Fitting a helical minibinder to a bacterial phosphatase

A protein surface that mixes charged side chains, nonpolar groups and exposed backbone poses a difficult chemical problem. A binder must displace water from the nonpolar parts while supplying a partner for any polar group it buries. The target here, bacterial 3-deoxy-D-manno-octulosonate 8-phosphate phosphatase, presented such a surface, formed mostly from helices and loops. All structures and outcomes below were computed, and none was measured.

The target sequence was: MPMTMQLPFPDLSRIRLLLVDVDGVLTDGGLYYFAEQDFALRFHVRDGLGLRRAVEAGIIGGVVSGRSSPQVRRRAEELGLEEIHLAVRDKGAVVREILERREIAGEQACFIGDDVVDLPAMALVGLPVAVADAVTEVRRAARLVTRASGGQGAVREVIDLLLAERRNADHPRESQP

The starting minibinder, 77 residues long, was: GEEEIIDKVYAIYRGLAPLIFLDVNLQIAEKRKNRGKLSEEEFDKIKKEIHKKRLDALEALQKLTISLVKLIEEANQ

Modelled complex:
Amino acid sequence: MPMTMQLPFPDLSRIRLLLVDVDGVLTDGGLYYFAEQDFALRFHVRDGLGLRRAVEAGIIGGVVSGRSSPQVRRRAEELGLEEIHLAVRDKGAVVREILERREIAGEQACFIGDDVVDLPAMALVGLPVAVADAVTEVRRAARLVTRASGGQGAVREVIDLLLAERRNADHPRESQP
Amino acid sequence: GEEEIIDKVYAIYRGLAPLIFLDVNLQIAEKRKNRGKLSEEEFDKIKKEIHKKRLDALEALQKLTISLVKLIEEANQ
Repeated sequence: MPMTMQLPFPDLSRIRLLLVDVDGVLTDGGLYYFAEQDFALRFHVRDGLGLRRAVEAGIIGGVVSGRSSPQVRRRAEELGLEEIHLAVRDKGAVVREILERREIAGEQACFIGDDVVDLPAMALVGLPVAVADAVTEVRRAARLVTRASGGQGAVREVIDLLLAERRNADHPRESQP
Repeated sequence: GEEEIIDKVYAIYRGLAPLIFLDVNLQIAEKRKNRGKLSEEEFDKIKKEIHKKRLDALEALQKLTISLVKLIEEANQ
């Protein structure tokens, strides 16, 4: 587990909110343009199962995207994500509004990003995460960098970690080597 | 070297995040108190916890800053 800990690391078992960027995080950043239609997006099925499992475990899931996309809305809805924020100009403002409305402390929130527009959102959470192929500035700002790249299971990787930490907190003897 | 200095600068940047979200946490607690969801005693406990976390974050930033100065001094030799 890649950890750059120089301050107390947040208690991952207490994460209640998982917000993810879409382009470059749930996808690899690619767009498939068509002559007369909107573009297509490719989502990884492992991220989908991960997000569903996180929601089933009681984690509030959401997407925060600068792009307006019916494909993203459809994907987020089928996975049970309660926070769907599209065409966002200020991701920090959206994350702050979510934290305030849901009365969730910043250290109970995780944001997964890949590019500089994600930095304001990442600054508001106790677990800012960068995908492996995030720009250098974002990777350096994150407390956790995934091994997988965006669109290649990076979100699933984070969720597996969060759920494993919840199980360890419930059964401490099972978490010991 | 230069990479160690850069790494330390970003560690300081990451260490600022608690100062930002602890302010949001306090605002949330104040709203809950004003709505009658927290007693004065419960609110006071939360304030003390936030203050302690803020002091811990500042102490960690102080240590990181001292470490950065040492790295810069070594690079200038």

In the starting model, the binder's first helix lay across the site. Its Y10, Y13 and R14 met the target around R140 and A141, its F21 and N25 lay against the target loop containing G106, and its I28, K31, R32 and R35 faced target glutamates E100 and E103. Each trial was made from, and compared with, the best design so far, called the parent.

In trial 1, N25I was predicted to impair binding severely. Binder N25 had rested against target A105 and formed hydrogen bonds with E107 and the backbone of G106. Isoleucine is similar in size, but its side chain cannot form hydrogen bonds, so it probably left these polar groups without a partner. The variant could not be placed reliably on the target and was discarded.

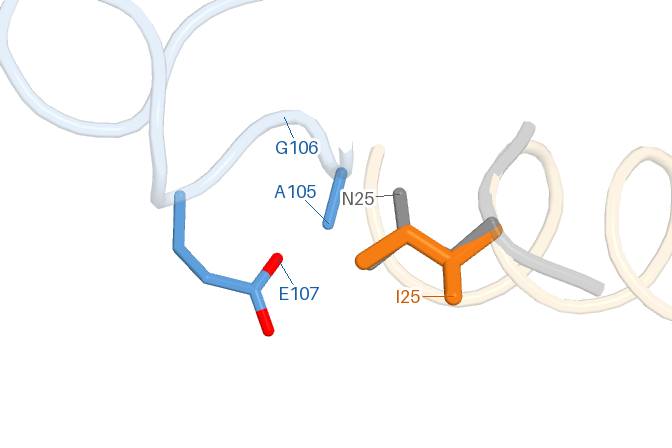
N25I is overlaid on the parent's pose, with the old side chain in gray, the new one in orange, and target A105, G106 and E107 in blue. These views use one predicted model apiece and draw its polar contacts as dashes; only those that persist from model to model count as bonds in the text.

Trial 2 introduced Y10E, and predicted affinity was much lower. The binder's tyrosine had lain against target R140. A glutamate might seem a natural partner for arginine, but no convincing complex emerged. An aromatic ring offers arginine a broad face to rest on, and an exposed charge pair may have been a poor substitute.

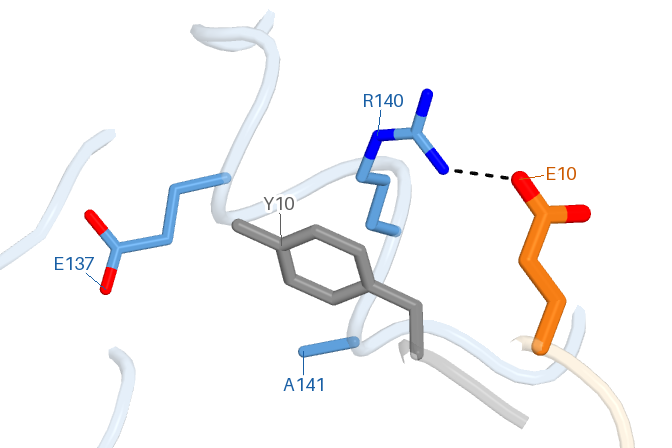
Y10E is shown beside target E137, R140 and A141.

With R14D in trial 3, predicted affinity decreased sharply. Binder R14 had hydrogen-bonded to the backbone of target R140 while lying along A141 and R143. The variant's position was uncertain, but aspartate is much shorter than arginine and its side chain cannot donate a hydrogen bond to a backbone carbonyl, so both reach and chemistry were probably lost.

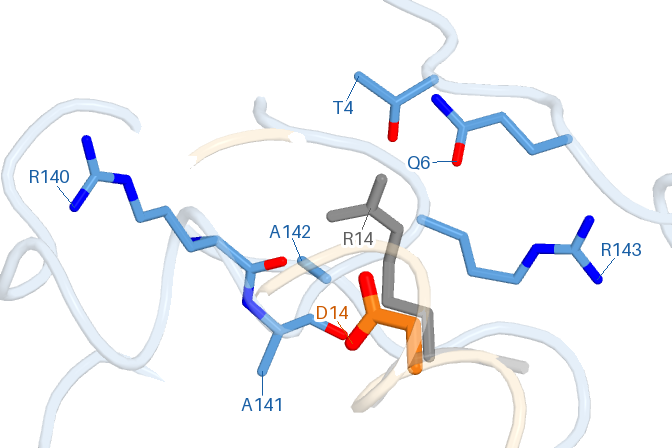
R14D is overlaid on the parent's pose near target Q6, R140, A141 and R143.

The mutation in trial 4, F21M, was predicted to be harmful. Binder F21, midway along the first helix, had spanned two stretches of the target, touching G106 and E107 in one and L124, V125 and G126 in the other. Methionine retained the nonpolar character but yielded no dependable binding geometry. Glycines leave the backbone accessible, and a flat, rigid ring may cover such a surface better than a flexible chain.

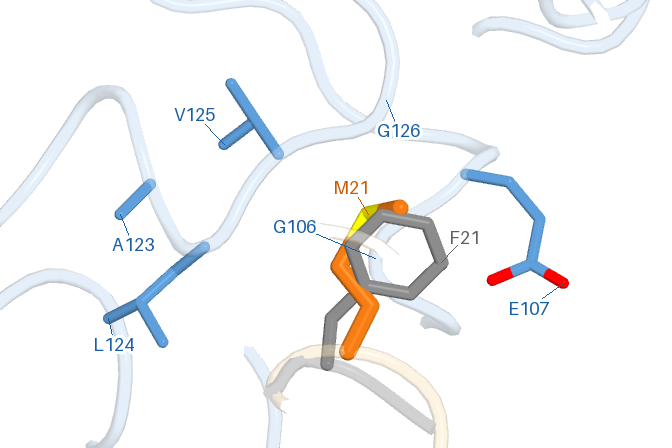
F21M is shown among target G106, E107, L124, V125 and G126.

Trial 5 combined A11E+V24K, which was predicted to impair binding greatly. On the first helix, binder A11 had made no consistent contact, while V24 had only grazed target R96, E100 and L124. A lysine there could have been crowded or repelled by R96, but the variant had no trustworthy placement, and the effects of the two mutations could not be separated. The starting design remained the parent.

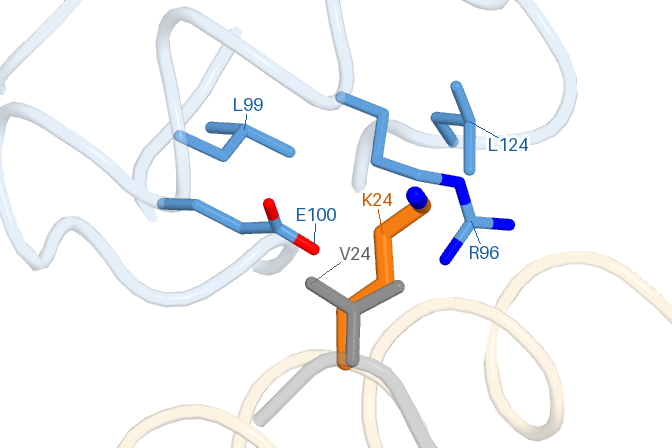
V24K is overlaid on the parent's pose near target R96, L99, E100 and L124.

In trial 6, L64N was predicted to improve binding. Neither leucine nor asparagine at this position on the binder's second helix kept a contact with the target. Elsewhere, binder I20 now rested on target L124, and binder V24 on target R96. A small adjustment in how the helices sat could have been responsible, although contacts at position 64 itself did not explain the gain. L64N was carried forward in the new parent.

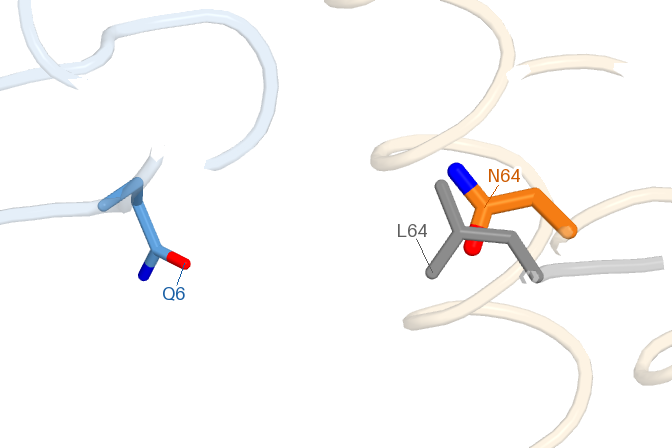
L64N is shown with target Q6.

Predicted affinity was far lower with F21K in trial 7. The binder's ring had still covered the target patch around G106 and L124 to G126, whereas the lysine variant found no well-defined position. Target E107 offered an opposite charge nearby, but this probably could not repay the cost of losing the ring and stripping water from an ammonium group.

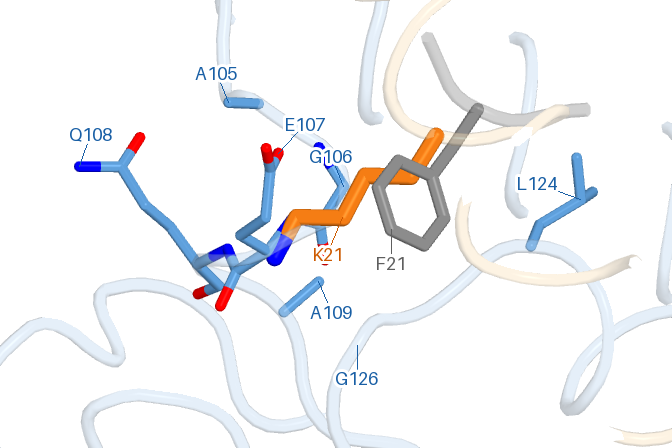
F21K is overlaid on the parent's pose near target G106, E107, L124 and G126.

Trial 8 tested F21M in the parent carrying N64, and it was predicted to be very harmful. The phenylalanine's contacts across both target stretches again gave way to an uncertain complex. Whatever L64N had contributed, it did not appear to make the ring dispensable.

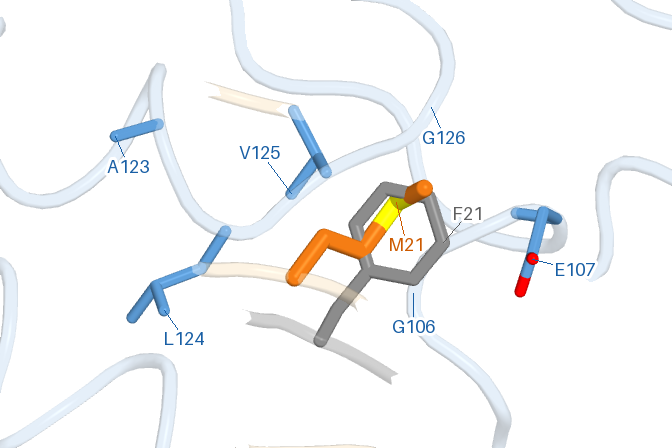
F21M is shown with target G106, E107 and A123 through G126.

R32I, in trial 9, caused a large decrease in predicted affinity. Near the end of the first helix, binder R32 had lain against target E103 and formed a salt bridge with it. Isoleucine has neither the charge nor the length for that interaction, and the variant could not be positioned with confidence. The binder's other basic residues nearby apparently did not compensate.

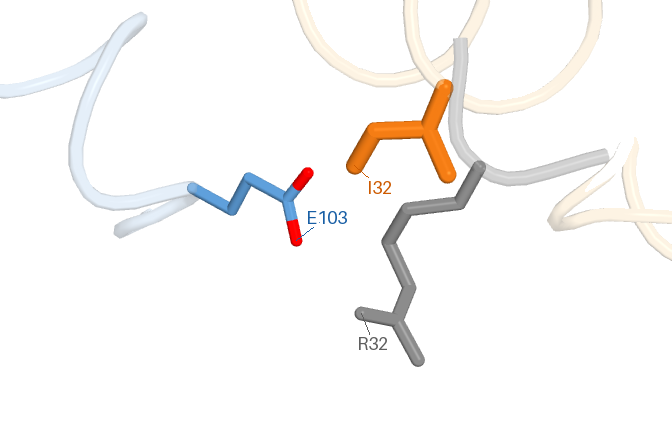
R32I is shown next to target E103.

In trial 10, Y10Q was predicted to impair binding strongly. Binder Y10 had touched target E137 and R140 in this parent, and no reliable arrangement was found for its replacement. Because neutral glutamine fared poorly just as glutamate had, loss of the ring seemed a likelier explanation than an unwanted negative charge.

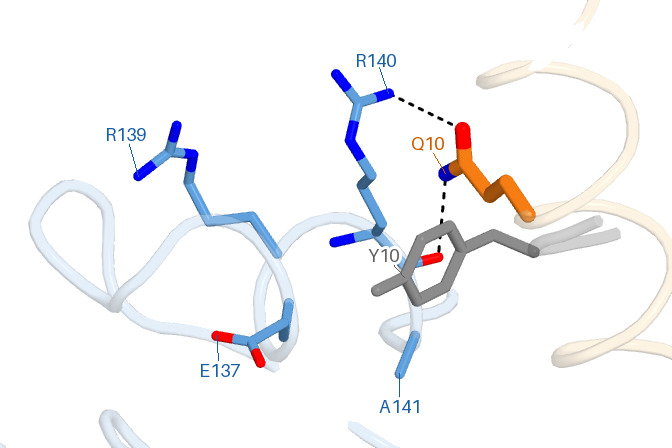
Y10Q is shown with target E137, R139, R140 and A141.

Trial 11 paired Y10M+N25R, and predicted affinity was much lower. The mutations removed both the binder ring that met target E137 and R140 and the compact amide that hydrogen-bonded to target G106 and E107. The resulting model was too uncertain to define new contacts. Both positions had been sensitive when mutated alone, so either substitution, or both, could have done the damage.

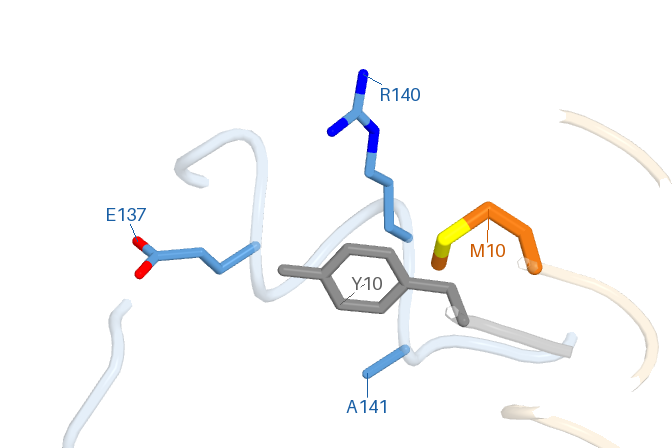
Y10M is shown beside target E137, R140 and A141.

The R14H mutation of trial 12 was predicted to be highly harmful. Binder R14 had contacted target A141, hydrogen-bonded to the backbone of R140 and made a backbone hydrogen bond with R143. With histidine, the binder had no clear placement. Histidine can donate a hydrogen bond but is shorter and mostly neutral, so this result, together with R14D, suggested a need for arginine's long reach and guanidinium group.

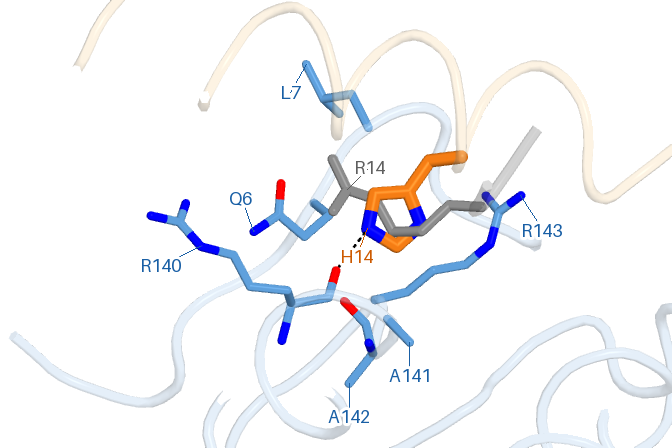
R14H is shown near target Q6, R140, A141 and R143.

Predicted affinity decreased with Y13V in trial 13. Binder Y13 had extended from the first helix to target A141, whereas valine made no lasting contact. The smaller side chain probably could not span the gap, and its branching near the backbone is also less favorable in a helix. The parent still differed from the start only by L64N.

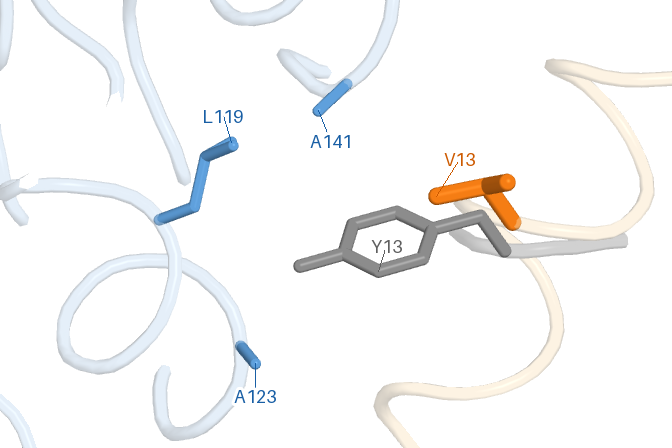
Y13V is shown with target L119, A123 and A141.

Trial 14 introduced A17M, and predicted affinity increased. Binder A17 sat between R14 and F21 on the same helical face and had only just reached target A123 and V125. Methionine settled against target A123 and A141. Its longer, adaptable side chain probably filled space over these small nonpolar residues that alanine had left open. The new parent carried A17M+L64N.

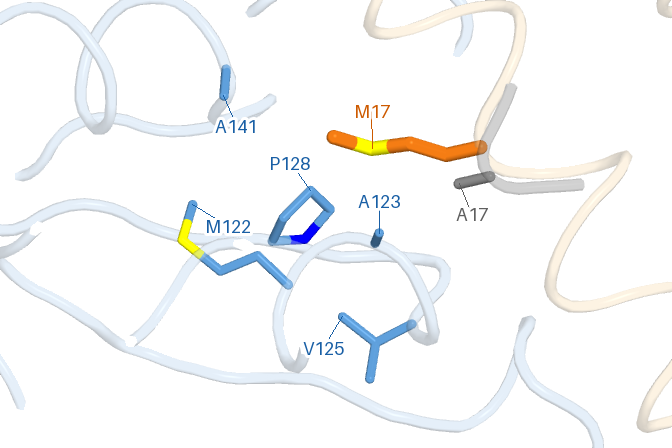
A17M is shown among target M122, A123, V125, P128 and A141.

In trial 15, F21M was made in this parent and was predicted to impair binding severely. Methionine kept the ring's contacts with target G106, E107, L124 and V125 but lost G126. Farther away, binder I6 left target R140, and binder R14 lost its backbone hydrogen bond with target R143. New contacts from binder M17 to target M122 and binder I28 to target L99, along with a salt bridge from binder K37 to target E103, did not make up the difference. The pattern suggested that the ring helped seat the whole helix, and F21 was retained.

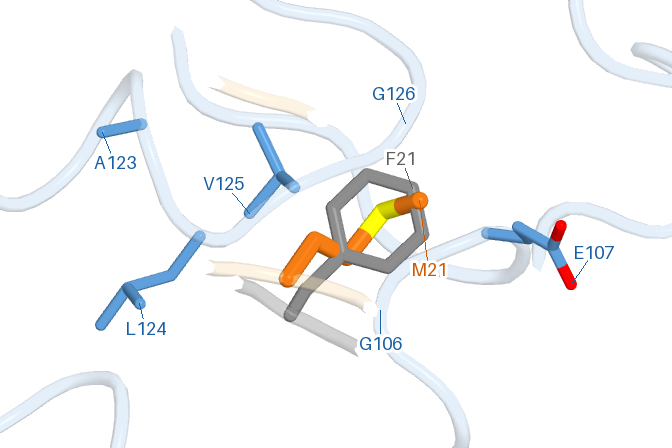
F21M is shown against target G106, E107, A123, L124, V125 and G126.

For D7A+F21D in trial 16, predicted affinity was far lower. Binder D7 had formed a salt bridge with target R140, and binder F21 had covered its usual patch; without them, no credible complex was obtained. Aspartate would have brought a negative charge close to target E107 and the nonpolar L124 and V125. That explanation fitted the earlier results at position 21, although the share due to D7A remained unknown.

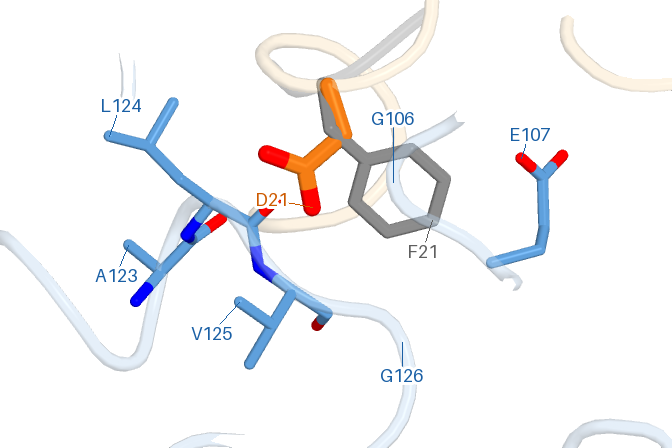
F21D is overlaid on the parent's pose near target G106, E107, L124, V125 and G126.

Trial 17 combined Y10W+K37R, which was predicted to be helpful. Binder Y10 had contacted only target R140 in this parent, whereas the larger tryptophan ring covered E137, R140 and A141. In the binder's loop, K37 had lacked a consistent partner in the parent, and R37 formed a salt bridge with target E103. Broader aromatic packing and the added charge pair were both plausible contributors, but neither was tested alone. Both mutations were kept.

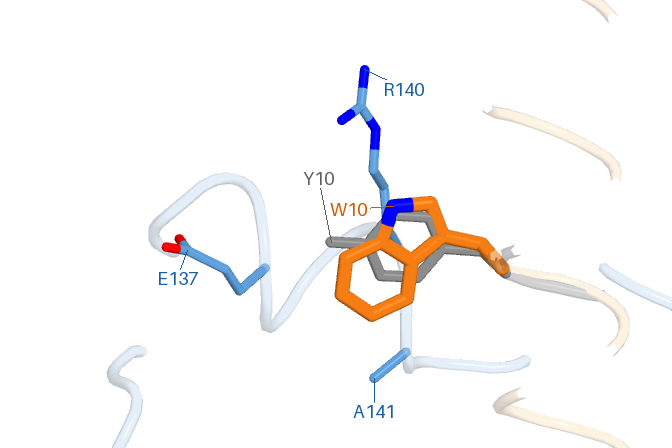
Y10W is shown with target E137, R140 and A141.

The best design overall carried Y10W+A17M+K37R+L64N. Its interface was modelled with confidence, and its predicted affinity was much higher than that of the starting design.

Its sequence was: GEEEIIDKVWAIYRGLMPLIFLDVNLQIAEKRKNRGRLSEEEFDKIKKEIHKKRLDALEALQKNTISLVKLIEEANQ

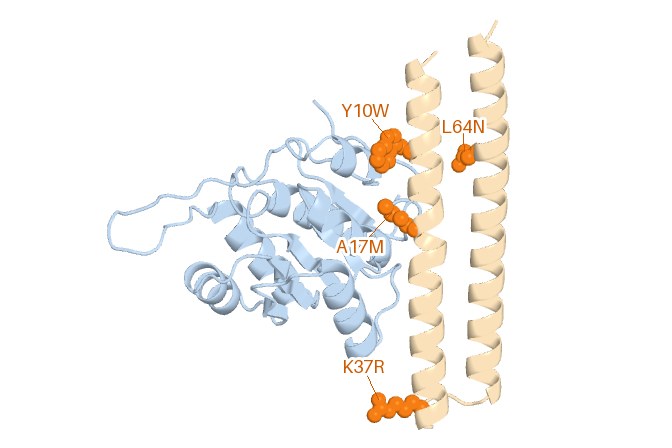
The whole final complex is shown with the target in pale blue, the binder in pale orange, and side chains that differ from the start as orange spheres.

The predictions favored a binder whose first helix matched the changing chemistry along the site. At one end, this meant a large aromatic residue at binder position 10 against target R140, tyrosine at 13 to reach target A141, and arginine at 14 to hydrogen-bond with the target backbone. In the middle, they favored methionine at 17 over target A123 and A141, phenylalanine at 21 across the patch around target G106 and L124 to G126, and asparagine at 25 to satisfy target G106 and E107. At the other end, target E103 was matched by arginine at binder position 32, joined in the best design by arginine at 37. Asparagine at binder position 64 was also favored, apparently indirectly.

The predictions disfavored replacing the interface rings with nonaromatic side chains, even nonpolar ones, as well as shortening binder R14 or exchanging binder N25 or R32 for isoleucine. A nearby opposite charge on the target did not justify giving up a ring. The favored design preserved these established interactions and extended its packing where the target appeared to leave room.